# Mutating an antibody Fv against a bacterial VOC family protein

The target was a bacterial protein of the vicinal oxygen chelate (VOC) family, and the site was an exposed helix together with the stretch of chain following it.

Target sequence: MIDHISISVRDLAHSTRFYHTVLATIGFDKLVERPDTTGFGKKYPEFWLNRRAQMEPVDGDSGVHIALRTTSKESVDRCHAAALQAGAESDGEPGFRPEYHASYYAAFVRDPDGNRIEVVSFVTDTD

Starting Fv: VH: EVQLVESGGNLVQPGGSLRLSCEVSGFTFSNTYMSWVRQAPGQGLEWLSIIYFEDINSYAESVKDRFTISRPDSKNTLYLQMNSLRAEDTGTYFCARGPVSSPGRMDVWGQGTTVTVSS VL: DIQMTQSPSSLSASVGDRVTITCQASQDISNKLNWYQQKPGKAPKLLIYGASKLQTGVSSKFSGSGSGTHFTLTISSLQPEDIATYYCQQLHGGVISFGGGTKVEIK

A model of the two together, with the target as the first chain:
């Protein structure tokens, strides 16, 4: 069981605004805000940003991404749109991924530092 | 065939209100994101607003407090509600479509509707 | 806010000339820049997206280059149908803005 995820960001204030907007679409709130770190979650901080002003951008071929589960096809669509509205790049449009599972519906974005974020729901076509 | 058709442009007095419409056809409206762009006579293009969903949208600072974008998907129509109109709001108003992966890439445009704000 | 400065504001060139238009951003916008053509009395038309990618159905006489803060649009051989105003557009950070435009005419 995973207790939490921590990612590095160059500009904490910018990334806090970005993730506040994006994670709200899947029911996360900003729960902790400190000078060098921000924590998001539903009940407990599960998704953390840590300021690393001198970090290199995340390599496109890093092989790491974070998948966040949500409860509906609409929430996946809205999360992807909120990310784009907040300045992210799409790294995979919302859609079914039947090669993974028949109900697997997901979208992918890159945050301001190049961190790859996936949002996924297990849905039927009628959702 | 994909089409965007603006309407509702008119002559209005300063301080007045106007609602523009953009009717869409030839594509699934709910699978696209929409923008309004204006052009004053003899001037350049000015982006005004983009809408992803009713509650996910952005505005140019110059219009943020006065204009409201909306897209009730059941009507296949994009709207721009313009309040507290000023002379500098005079121009041609275009709606434009963007793909889901890059909504600001305006790959289809309407022909425009003209708004004149004059005493 | 990101300021987009387009140069020149207007130009005249002969048929067959290579034409270059520039766009400068006030901050790094990576490759998040598009180019549009607007012929007199018409709606704008997308030419180039992602700084350098040609939109489907657009002639390969148009090409884009640049990254960061400096971008160019090139017309390889100017023809009468290319008389238009050309606009750059940035979409970095979820806010969209256009450059001031470059009016291209034939001598």

Numbering runs sequentially along each chain, with no antibody scheme applied. Every structure and binding outcome here came from prediction, and none was measured.

The target helix presented D77, R78, H80, A81, A82, L84, Q85 and A86. Beyond it lay G87 in a loop, E89 and S90 in a strand, and E93 and P94 in another loop, with H14 on a separate helix nearby.

In the starting Fv, heavy-chain Y33, Y52, F53 and I56 gathered around target A81, and heavy-chain D55 formed a salt bridge with target R78. In CDR-H3, heavy-chain V100 and S101 met target E93, while heavy-chain P103 rested on target L84. Light-chain K32 paired with target E89.

## 1. Light-chain L91Y

Predicted binding strength for the light-chain L91Y variant was lower than for the incumbent, the starting Fv. The leucine, in CDR-L3, had made no steady contact with the target. The tyrosine only grazed target L84 and Q85, and heavy-chain Y52 lost its packing against target Q85. In this background the larger ring may have disturbed neighboring loops while adding little of its own. The mutation was dropped.

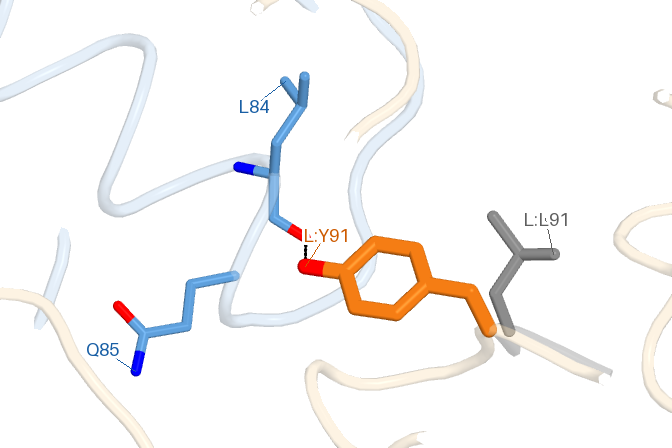
Light-chain L91Y beside target L84 and Q85, with the old side chain gray, the new one orange and the target residues blue. These views use one predicted model apiece and draw its polar contacts as dashes; the text counts only contacts that most of the models share.

## 2. Heavy-chain F53L + N57I + light-chain L91Y

Under heavy-chain F53L + N57I + light-chain L91Y, modelled binding to the target was worse. In CDR-H2, heavy-chain F53 had covered target D77, R78 and A81, whereas the leucine reached only R78. The backbone hydrogen bond between heavy-chain position 57 and target Q85 disappeared, and light-chain Y91 found no steady partner.

Heavy-chain Y52 and I56 also came away from target Q85, the latter from target A82 as well. The hold on the helix seemed to loosen broadly, though the blame could not be divided among the mutations. The starting Fv stayed.

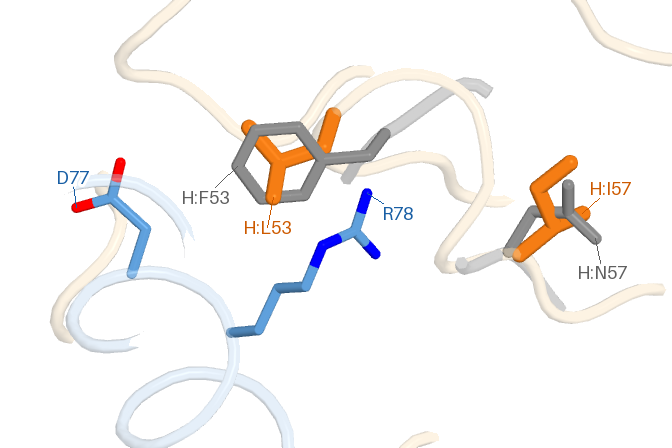
Heavy-chain F53L + N57I with target D77 and R78, the old binder laid onto the new pose.

## 3. Heavy-chain F53L + E54K

With heavy-chain F53L + E54K, the Fv was expected to bind much less strongly. Heavy-chain F53 had lain against target D77, R78 and A81, while its neighbor E54 had no steady target contact. The variant could not be placed on the target with confidence, so there were no new contacts to explain the drop. The pair was not kept.

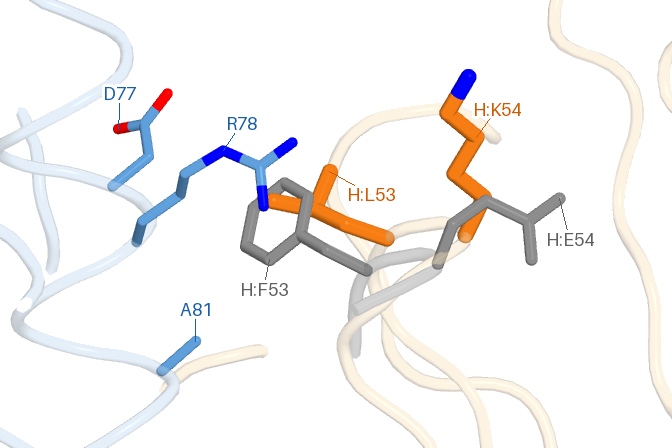
Heavy-chain F53L + E54K with target D77, R78 and A81.

## 4. Heavy-chain N57I + G98N + light-chain G93M

Heavy-chain N57I + G98N + light-chain G93M sent predicted binding up against the incumbent. In CDR-L3, light-chain G93 had only brushed target G87, and the methionine now packed against it. Next door, light-chain G94 gained a backbone-to-backbone hydrogen bond with target L84, and light-chain K32 gained a hydrogen bond to the backbone of target S90.

Heavy-chain I57 kept just a faint touch on target Q85 in place of the hydrogen bond, and heavy-chain position 98 had no steady contact before or after. Packing was lost between heavy-chain Y52 and target Q85, and between heavy-chain S101 and target E93.

A flexible methionine suits the exposed backbone around a glycine, so the light-chain gains were a plausible explanation, but no mutation was isolated. All three were carried forward in the new incumbent.

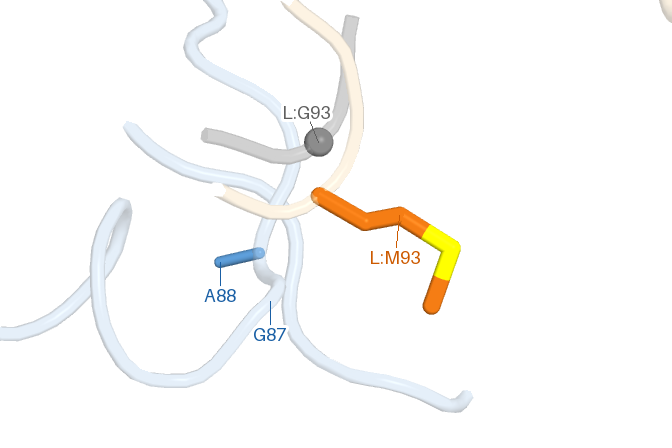
Light-chain G93M with target G87 and A88, the old binder laid onto the new pose.

## 5. Heavy-chain S101G + light-chain K32N

Carrying heavy-chain S101G + light-chain K32N, the modelled complex appeared less stable than the incumbent. Heavy-chain S101 had lightly touched target E93 and P94, and glycine skimmed only E93. In CDR-L1, the asparagine lost the lysine's hydrogen bond to target S90 and made no steady contact, perhaps because it was shorter and offered no charge to nearby target E89.

Heavy-chain Y52 and I57 recovered contacts with target Q85, but heavy-chain I56 left target R78. The step 4 design remained the incumbent.

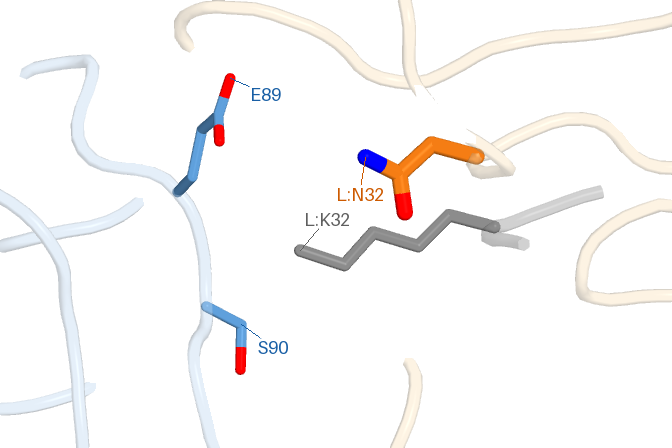
Light-chain K32N with target E89 and S90.

## 6. Heavy-chain S101Y

Computed binding strength for the heavy-chain S101Y variant was far lower than for the incumbent. Despite its size, the tyrosine merely grazed target E93 and gave up the serine's light touch on target P94. Heavy-chain I57 gained a backbone hydrogen bond to target Q85, but the one between light-chain G94 and target L84 was lost. A bulky ring here probably fitted poorly and unsettled the interface farther along. The serine stayed.

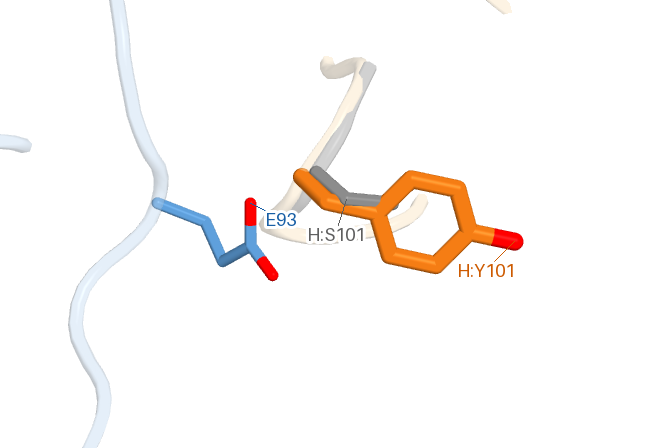
Heavy-chain S101Y with target E93, the old binder laid onto the new pose.

## 7. Heavy-chain I57H + light-chain K32T

Under heavy-chain I57H + light-chain K32T, predicted binding was far worse. The isoleucine had been in marginal contact with target Q85, and the lysine had hydrogen-bonded to the backbone of target S90. No reliable pose emerged for the variant. Losing the lysine's reach and charge would agree with step 5, but the histidine could also have been responsible. Both mutations were discarded.

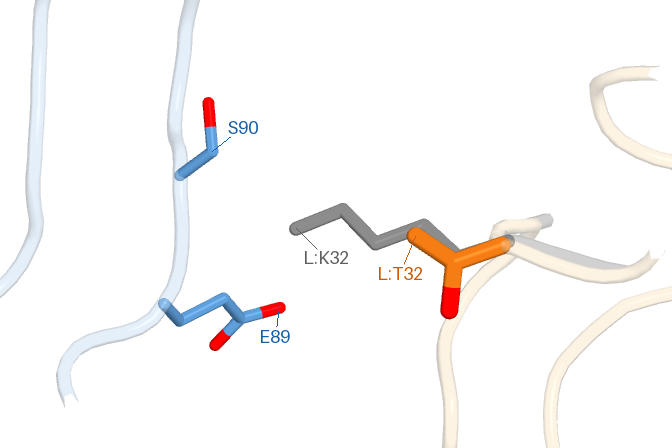
Light-chain K32T with target E89 and S90, the variant laid onto the earlier design's pose.

## 8. Light-chain K32Y + G94I

With light-chain K32Y + G94I, the Fv was predicted to bind less strongly. The tyrosine preserved the hydrogen bond to the backbone of target S90 and added packing there. The isoleucine leaned on target G87, but the glycine's backbone bond with target L84 was gone. Either that loss or the removal of a positive charge near target E89 could have outweighed the added packing. The incumbent held.

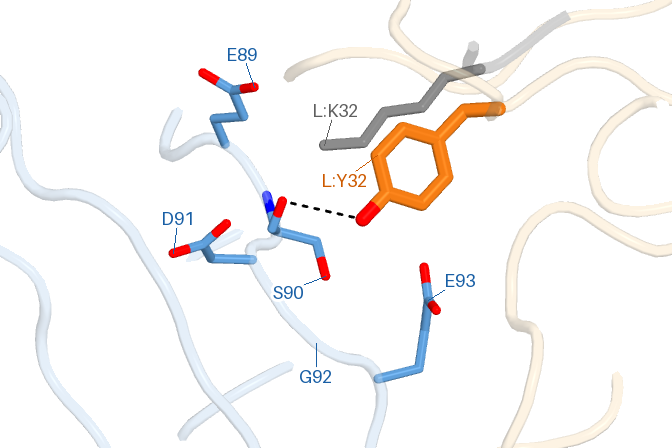
Light-chain K32Y with target E89, S90, D91, G92 and E93.

## 9. Heavy-chain Y52L + F53W + V100H

Heavy-chain Y52L + F53W + V100H brought computed binding sharply down. In the incumbent, the tyrosine had covered target A81 and L84, the phenylalanine target D77, R78 and A81, and the valine target D77 and P94. The mutations reshaped much of the surface facing the helix at once, and without a trustworthy pose the cause remained unresolved. None was retained.

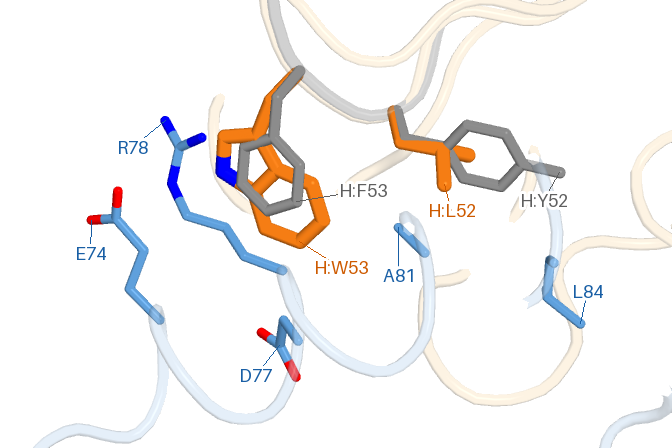
Heavy-chain Y52L + F53W with target E74, D77, R78, A81 and L84, the variant laid onto the earlier design's pose.

## 10. Light-chain G94V

Carrying light-chain G94V, the predicted complex appeared much less stable than the incumbent. The backbone hydrogen bond with target L84 gave way to glancing contacts with target L84, Q85 and G87, and heavy-chain P103 lost its packing on target L84.

Valine and the isoleucine of step 8 are both beta-branched, and the same bond vanished with each. Glycine's small size and backbone freedom likely let the main chains approach closely. It was kept.

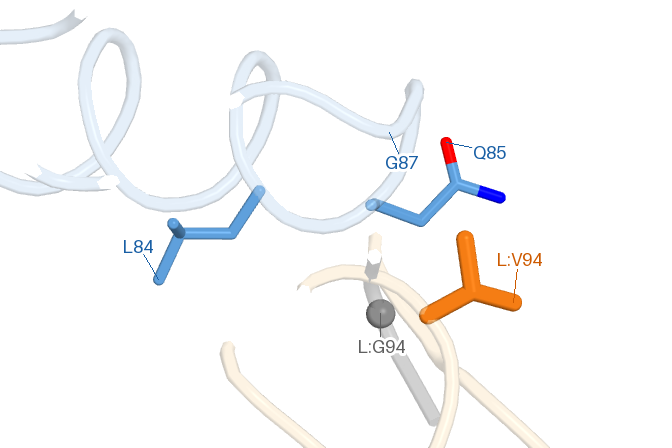
Light-chain G94V with target L84, Q85 and G87.

## 11. Heavy-chain S101N + S102T + light-chain S30N

Modelled binding strength for heavy-chain S101N + S102T + light-chain S30N was lower than for the incumbent. Heavy-chain N101 brushed target E93 but no longer P94, and heavy-chain T102 lost the serine's slight contact with target E93. Light-chain position 30 had no steady contact either way.

Heavy-chain I57 gained its backbone bond to target Q85, which again was not enough. These small contact changes explained the outcome only weakly, and the incumbent was unchanged.

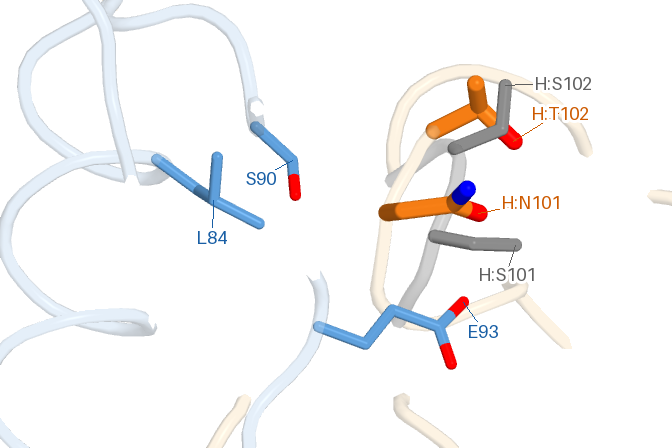
Heavy-chain S101N + S102T with target L84, S90 and E93, the old binder laid onto the new pose.

## 12. Heavy-chain F53L

Under heavy-chain F53L alone, predicted binding was better. The leucine kept the packing on target R78 and A81 but released D77, and the pose shifted. Heavy-chain Y33 now hydrogen-bonded to target H80 and packed against A81, while heavy-chain Y52 regained target Q85. In exchange, heavy-chain V100 left target P94, light-chain K32 lost its bond to target S90, and light-chain M93 came off target G87.

The smaller side chain may have let the neighboring tyrosines settle onto the helix. Since F53L had also been part of the losing variants in steps 2 and 3, its benefit apparently depended on the surrounding sequence. This design became the incumbent.

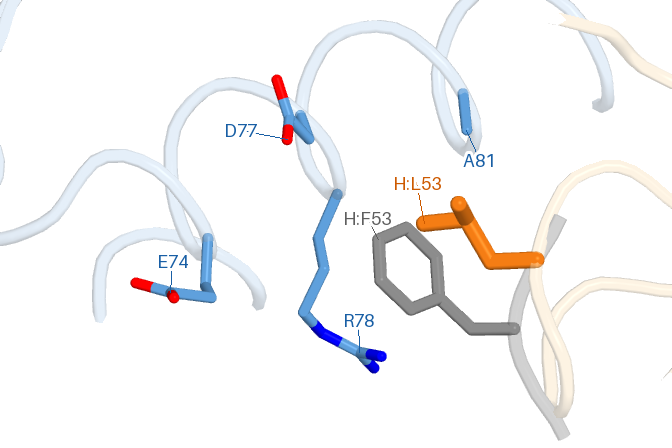
Heavy-chain F53L with target E74, D77, R78 and A81.

## 13. Heavy-chain E54K + light-chain L91Y

With heavy-chain E54K + light-chain L91Y, the Fv was expected to bind more strongly. Neither position contacted the target steadily before or after, and the only gain was heavy-chain L53 packing against target D77.

The contacts did not really explain this result. Long-range electrostatics or altered loop support were possibilities, but they would have to depend on context, because both mutations had appeared in losing variants of the starting Fv. Both were carried forward.

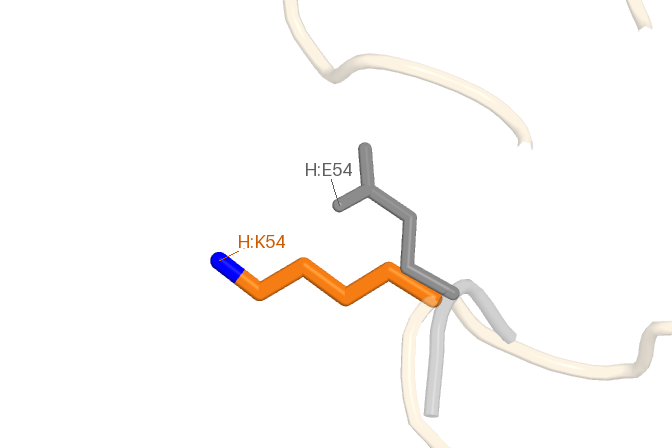
Heavy-chain E54K, with no target residue close enough to be drawn.

## 14. Heavy-chain Y33N

Heavy-chain Y33N pushed predicted binding far below the incumbent's. The CDR-H1 tyrosine had hydrogen-bonded to target H80 and packed against A81, whereas the asparagine only skimmed target L84. Light-chain Y91 gained a hydrogen bond to the backbone of target L84, but heavy-chain S101 and light-chain K32 lost their packing on target E93 and E89, respectively. Asparagine presumably lacked the reach and flat surface to replace the ring, and the tyrosine was retained.

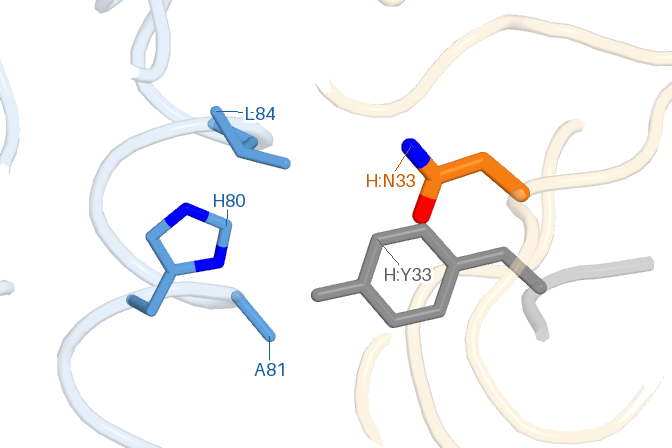
Heavy-chain Y33N with target H80, A81 and L84.

## The final design and what the target wants

The best design was that of step 13, with predicted binding far better than at the start and a confidently modelled interface. It carried heavy-chain F53L + E54K + N57I + G98N and light-chain L91Y + G93M.

Final Fv: VH: EVQLVESGGNLVQPGGSLRLSCEVSGFTFSNTYMSWVRQAPGQGLEWLSIIYLKDIISYAESVKDRFTISRPDSKNTLYLQMNSLRAEDTGTYFCARNPVSSPGRMDVWGQGTTVTVSS VL: DIQMTQSPSSLSASVGDRVTITCQASQDISNKLNWYQQKPGKAPKLLIYGASKLQTGVSSKFSGSGSGTHFTLTISSLQPEDIATYYCQQYHMGVISFGGGTKVEIK

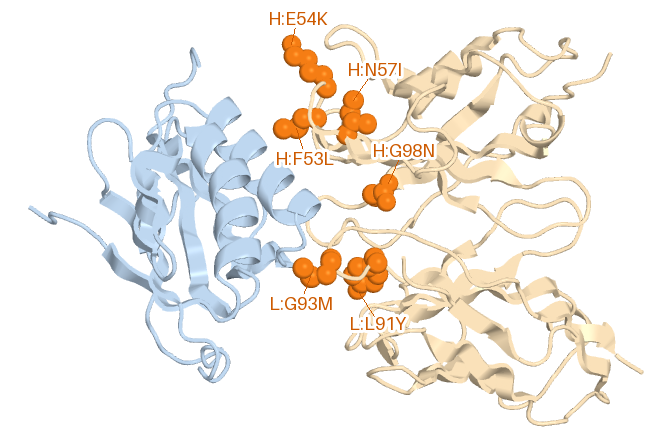
The whole final complex, with the target pale blue, the binder pale orange and the side chains that differ from the start as orange spheres.

The predictions favored an aromatic and aliphatic cover over the target helix around A81 and L84, supplied by heavy-chain Y33, Y52, L53, I56 and P103. Single mutations supported tyrosine at heavy-chain 33, which also reached target H80, and leucine over phenylalanine at heavy-chain 53 in the step 4 background.

Polar contacts bordered this patch. Heavy-chain D55 and light-chain K32 formed salt bridges with target R78 and E89, respectively, while heavy-chain S58 and the I57 backbone hydrogen-bonded to target Q85. Light-chain M93 ended up against target H14. Heavy-chain D55, I56, S58 and P103 were never varied, so their importance rested on modelled contacts alone.

The predictions also favored keeping glycine at light-chain 94, serine at heavy-chain 101 and a long, positive side chain at light-chain 32, although that lysine was only ever replaced alongside other mutations. They disfavored beta-branched residues at light-chain 94, a bulky ring at heavy-chain 101 and a short polar residue at heavy-chain 33.